Client: The target is UPF0102 protein HMPREF0044_1177 from Gleimia: MSSNKQRVGKLGEDLAAEYLESLGWKILERNVTYKGAEIDIIALEDDVVVFVEVRTRTTDDWGSALESLTPKKLASLRSGVVRWLLNQDEYCKARIDMVTVKLNHGKATLTLYRSIG

The starting antibody Fv is: VH: QVQLQQPGAELVKPGTSMKLSCKASGYDITEYAMHWVKQRPGQGLEWIGMINNQFRYVKYNENFKSKATLTVDKSSSTAYMQFSSLTSEDSAVYYCVRLWGGPRGGHNYQGYWGQGTTLTVSS VL: DIVLTQSPASLAVSLGQRATISCRASESLDENGKKNLHWYQQKPGQPPKLLIFRASRRASGIPVRFSGSGSRTDFTLTINPVEADDVATYYCHQTVELPLTFGSGTKLEIK

Consultant: All structures and binding changes here are computed predictions, unconfirmed by measurement.

Client: With each chain numbered sequentially, the first trial is heavy-chain Y57→F with light-chain N36→H. Better, worse or a tie?

Consultant: Predicted worse, so the start remains the baseline. Heavy-chain F57 still rests against target R78, S79 and V82. Light-chain H36 gains a hydrogen bond to target N87, but light-chain K34 and R54 each lose one to the target backbone, possibly a poor exchange.

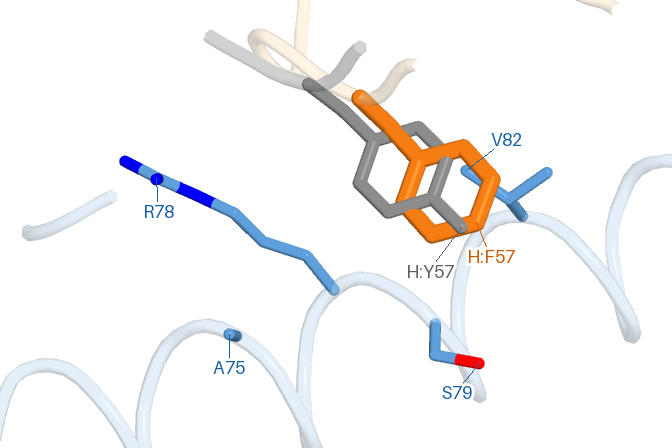
Heavy-chain Y57→F near target R78, S79 and V82, with the old side chain gray, the new orange and the target blue. Here and below, any dashes link polar atoms that lie close in one sampled model; the discussion ignores those that don't recur across predictions.

Client: If I drop light-chain N32→Q plus N36→Y from the panel, would I miss a better binder?

Consultant: No, predicted binding declines. Light-chain Y36 settles against target N87, but light-chain K34 loses its hold on that residue and its salt bridge to target D89. Larger side chains at light-chain 36 may displace this lysine.

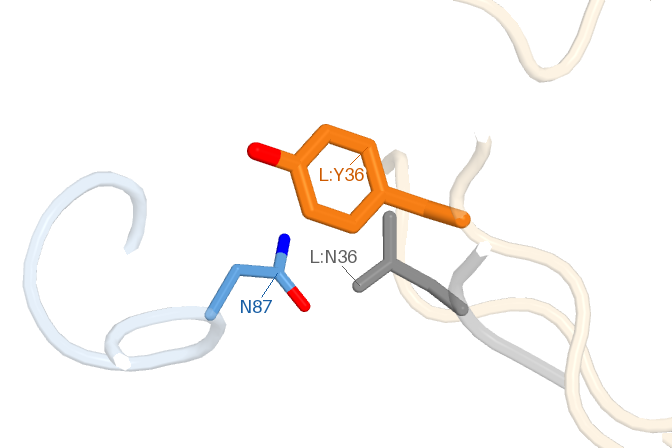
Light-chain N36→Y beside target N87.

Client: Might heavy-chain Y32→H with Y109→A bind more poorly?

Consultant: No, similar binding is expected, and the baseline stays. Histidine keeps a ring against target Y91. Alanine gives up the contact with target D89, suggesting that heavy-chain Y109 is dispensable.

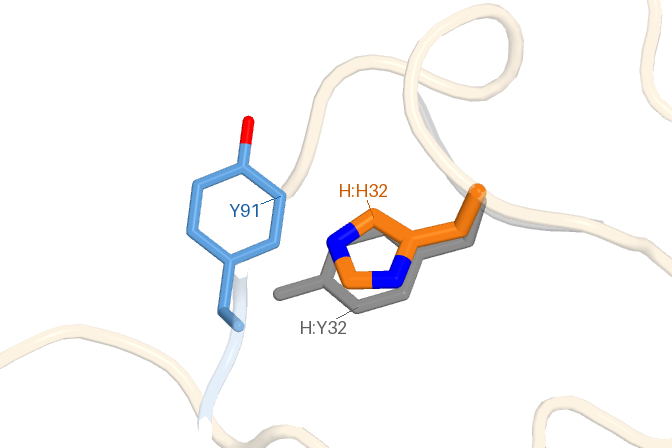
Heavy-chain Y32→H beside target Y91.

Client: Label heavy-chain L99→Q and R104→P with light-chain N32→D: gain, loss or neutral?

Consultant: A predicted loss. Heavy-chain Q99 makes fuller contact with target L86, but proline cannot replace arginine's hydrogen bond to the target D47 backbone. It may also constrain the loop.

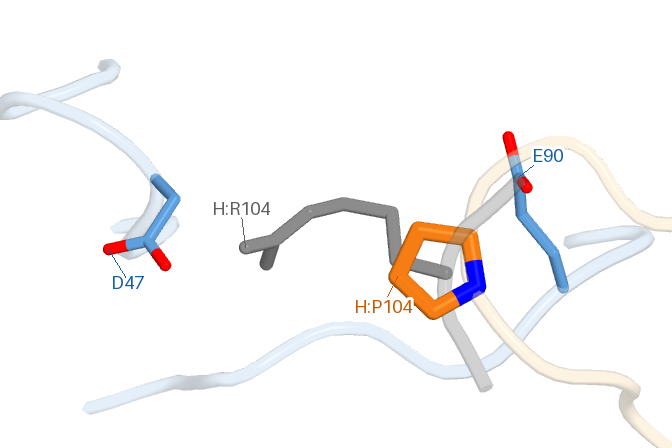
Heavy-chain R104→P with target D47 and E90.

Client: How would you tag heavy-chain E31→S and R104→P with light-chain N32→D?

Consultant: Worse, as modelled. The bond to target D47 disappears again, and light-chain D32, though hydrogen-bonded to target N87, sits near the similarly charged target E29. The substitutions shared with the previous trial are suspects, but neither is isolated.

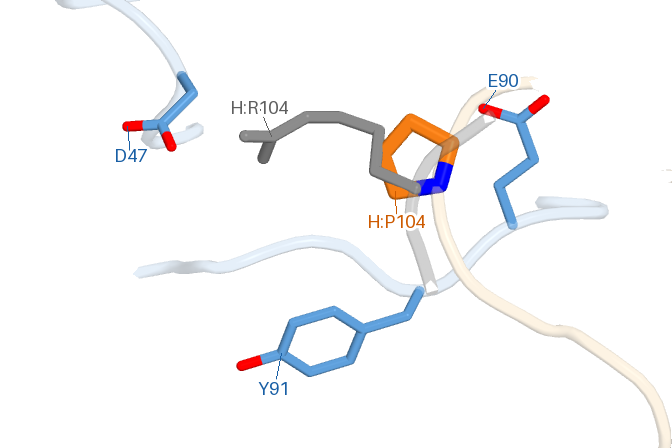
Heavy-chain R104→P with target D47, E90 and Y91.

Client: I'm tempted to drop heavy-chain N52→Y, L99→Q and G101→Q. Would I miss a better binder?

Consultant: Yes, predicted binding improves, and this becomes the baseline. On the heavy chain, Y52 reaches target V82 and L85 where asparagine had no lasting contact, Q99 leans on target L86, and Q101 hydrogen-bonds to the backbone of target L85 and Q88. Covering hydrophobic helix residues and satisfying backbone groups plausibly both help, although light-chain K34 loses its salt bridge.

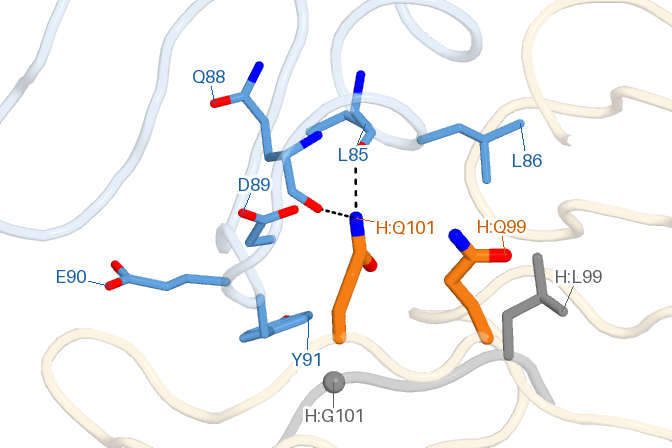
Heavy-chain G101→Q and L99→Q near target L85, L86 and Q88.

Client: Is poorer binding expected from heavy-chain R104→H and G105→R with light-chain K34→Q?

Consultant: Yes, far poorer binding is predicted. Heavy-chain R105 adds a salt bridge to target E90, while light-chain Q34 loses lysine's hydrogen bond to the target N87 backbone. The contacts don't fully explain so large a decline.

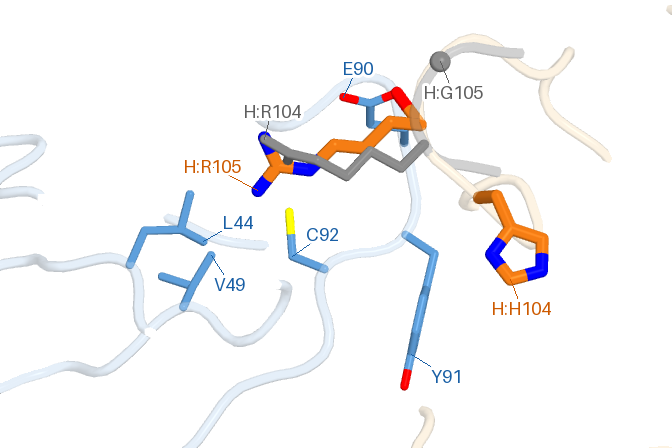
Heavy-chain R104→H and G105→R near target E90 and Y91.

Client: Gain, loss or neutral for heavy-chain R56→M, Y57→R and R104→L?

Consultant: A large predicted loss, with no reliable model of the complex. Heavy-chain Y57 lies against target S79 and V82 in the baseline. Arginine there might be repelled by target R78, but that is conjecture.

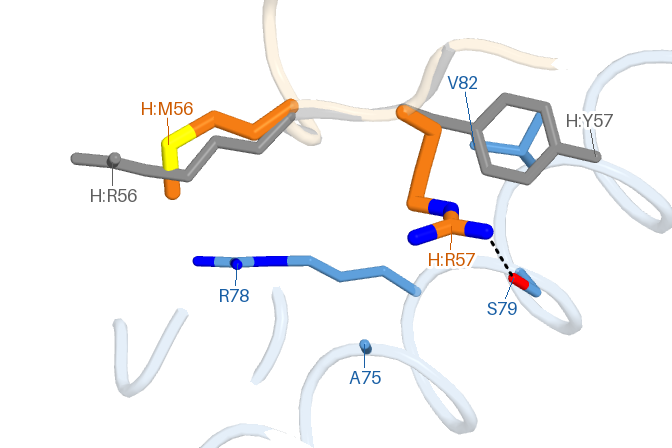
Heavy-chain Y57→R and R56→M with target R78, S79 and V82.

Client: Is heavy-chain R104→K with G105→Y better, worse or a tie?

Consultant: A computed tie, so the baseline stays. Lysine keeps the positive charge and, like arginine here, only grazes the target. Heavy-chain 105 loses its backbone hydrogen bond to target E90, and light-chain E31 its salt bridge to target R83, with no evident net cost.

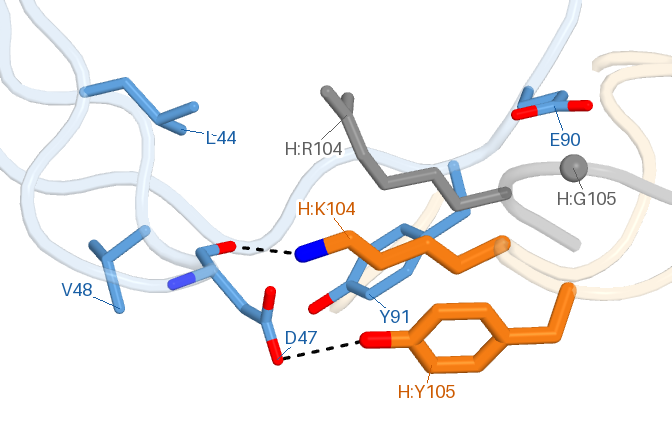
Heavy-chain R104→K and G105→Y with target D47, E90 and Y91.

Client: Would discarding heavy-chain Q54→E with R104→G cost me a better binder?

Consultant: No, predicted binding falls sharply. Glutamate loses glutamine's hydrogen bond to the target A94 backbone, perhaps because it lacks the amide donor. Glycine removes only glancing contacts but may loosen the loop.

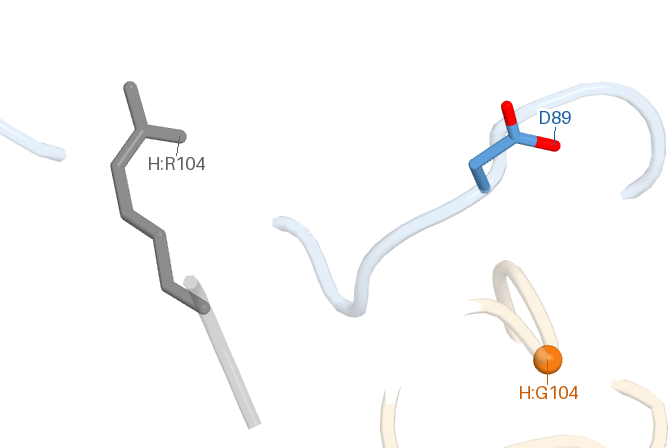
Heavy-chain R104→G with target D89, the old binder overlaid on the new pose.

Client: Might heavy-chain E31→S with light-chain L98→A weaken binding?

Consultant: No, better binding is expected, and both join the baseline. Heavy-chain S31 still touches target Y91, without glutamate's hydrogen bond, and light-chain 98 has no stable target contact either way. The benefit may be indirect: light-chain K34 regains its salt bridge to target D89, which heavy-chain W100 now also contacts.

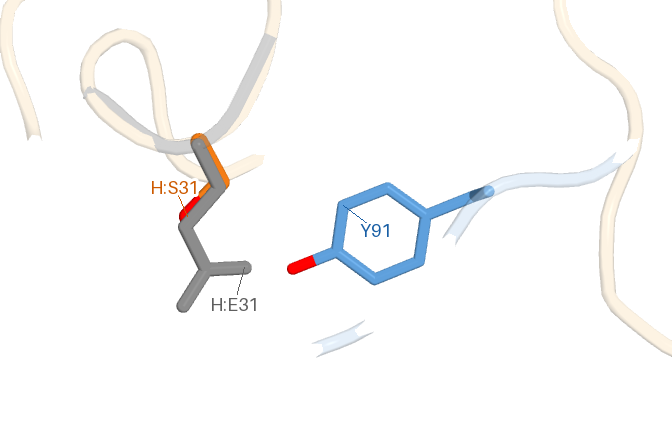
Heavy-chain E31→S beside target Y91.

Client: Which label fits heavy-chain F55→Y with G106→F?

Consultant: A predicted loss. Heavy-chain Y55 keeps target V81, V82 and L85 but loses A94, I96 and the backbone hydrogen bond to R78. Neighbouring heavy-chain Q54 also loses its bond. The hydroxyl may fit this hydrophobic patch badly, though heavy-chain F106, which finds no partner, could contribute.

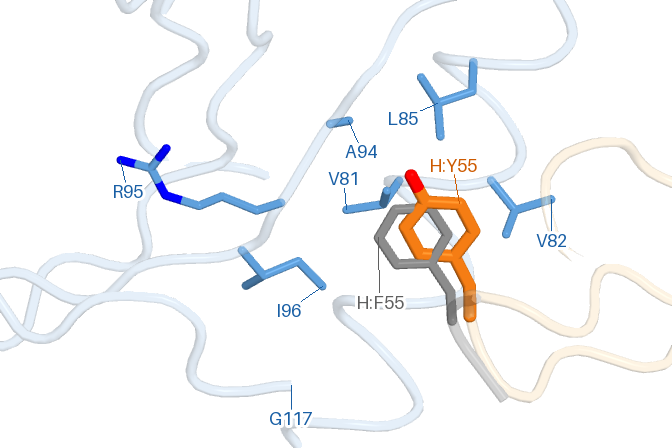
Heavy-chain F55→Y with target V81, L85, A94 and I96.

Client: Tag heavy-chain Q54→E, G106→L and Y109→A: better, worse or tie?

Consultant: Predicted worse. Glutamate again forfeits the bond to target A94, strengthening the case for glutamine. Leucine makes no lasting contact, and alanine gives up those with target D89 and E90.

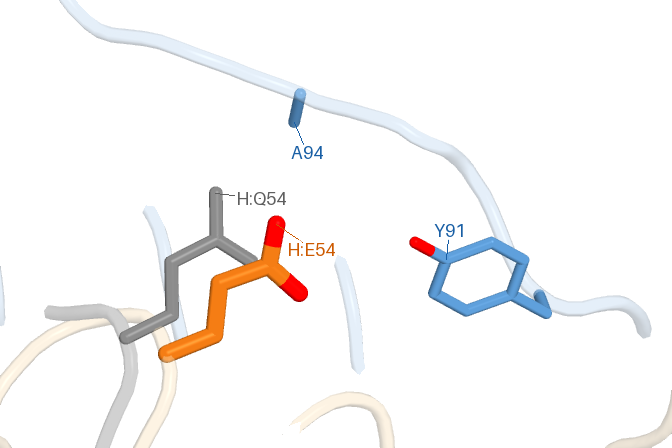
Heavy-chain Q54→E near target Y91 and A94.

Client: Would I miss an improvement by dropping heavy-chain S31→D, Y52→Q and G105→F?

Consultant: No, modelled binding declines. On the heavy chain, D31 still meets target Y91, but Q52 loses target L85 and F105 loses the backbone bond to target E90. That bond also vanishes in the earlier tie, so the missing ring seems the likelier cause.

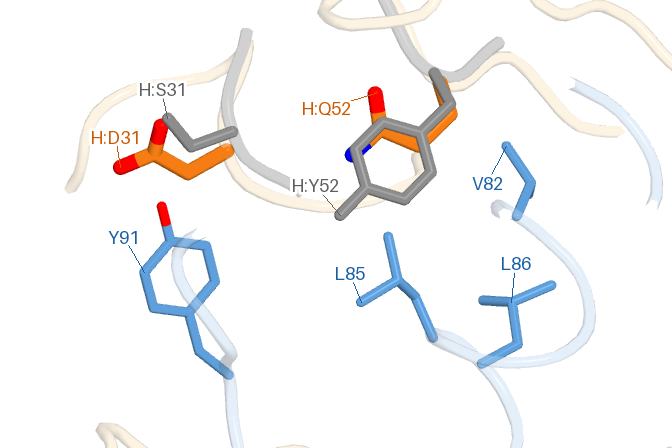
Heavy-chain Y52→Q and S31→D with target V82, L85 and Y91.

Client: Might heavy-chain Y52→W with Y109→V bind more poorly?

Consultant: No, it is predicted to bind better and becomes the baseline. Tryptophan spans target V82 and L85 and adds L86, while valine relinquishes target D89 and E90. Broader hydrophobic coverage is a plausible reason, though the substitutions aren't separated.

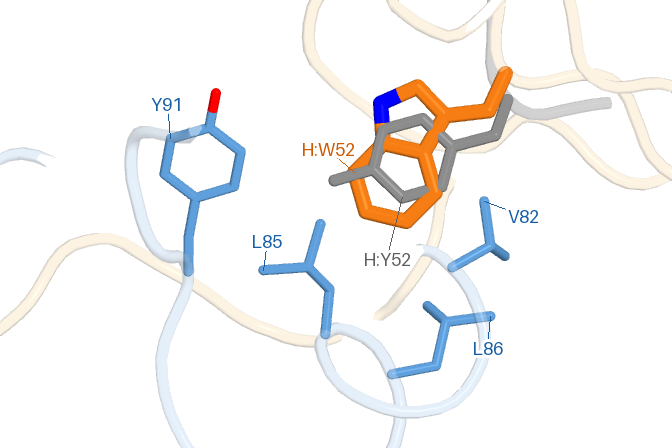
Heavy-chain Y52→W with target V82, L85 and L86.

Client: Gain, loss or neutral for heavy-chain W100→Y with R104→W?

Consultant: A large predicted loss. Heavy-chain 100 no longer rests on target D89, nor 104 on target E90. Heavy-chain S31 and F55 also lose backbone hydrogen bonds, suggesting that the whole binder shifts.

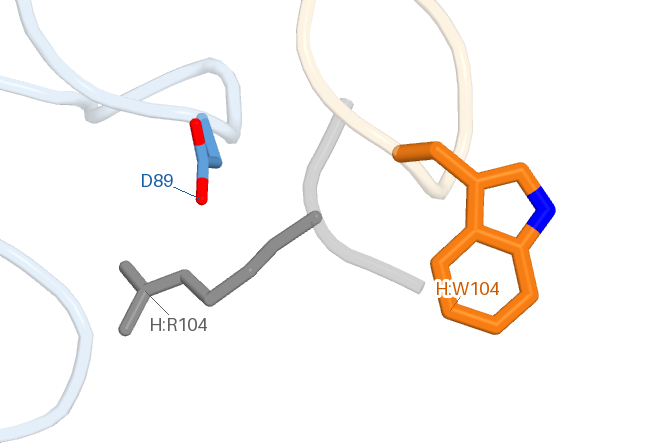
Heavy-chain R104→W with target D89, the old binder overlaid on the new pose.

Client: Which design is best overall?

Consultant: The one carrying heavy-chain E31→S, N52→W, L99→Q, G101→Q and Y109→V with light-chain L98→A, predicted to bind far better than the start: VH: QVQLQQPGAELVKPGTSMKLSCKASGYDITSYAMHWVKQRPGQGLEWIGMIWNQFRYVKYNENFKSKATLTVDKSSSTAYMQFSSLTSEDSAVYYCVRQWQGPRGGHNVQGYWGQGTTLTVSS VL: DIVLTQSPASLAVSLGQRATISCRASESLDENGKKNLHWYQQKPGQPPKLLIFRASRRASGIPVRFSGSGSRTDFTLTINPVEADDVATYYCHQTVEAPLTFGSGTKLEIK

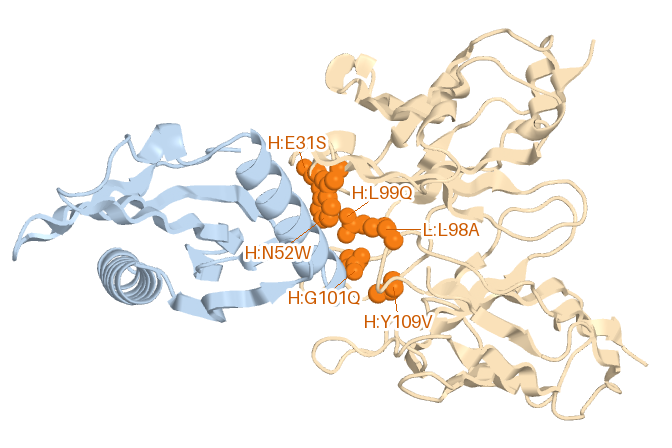
The final complex, with the target pale blue, the binder pale orange and side chains differing from the start as orange spheres.

Client: What does this target want from a binder?

Consultant: The predictions favor aromatic cover for the helix bearing target V82, L85 and L86, from heavy-chain W52, F55 and Y57. They favor glutamines at heavy-chain 54 and 101 to bond with the target backbone. Around target D89 they favor heavy-chain W100 and positive light-chain K34, R54 and R57, while heavy-chain 109 needs no ring.

They lean against glutamate at heavy-chain 54, tyrosine at 55, bulk at 106, and rings at light-chain 36. Heavy-chain 104 seems best as arginine or lysine, since every other replacement appears in a poorer design. Each trial combines substitutions, so these preferences remain inferences.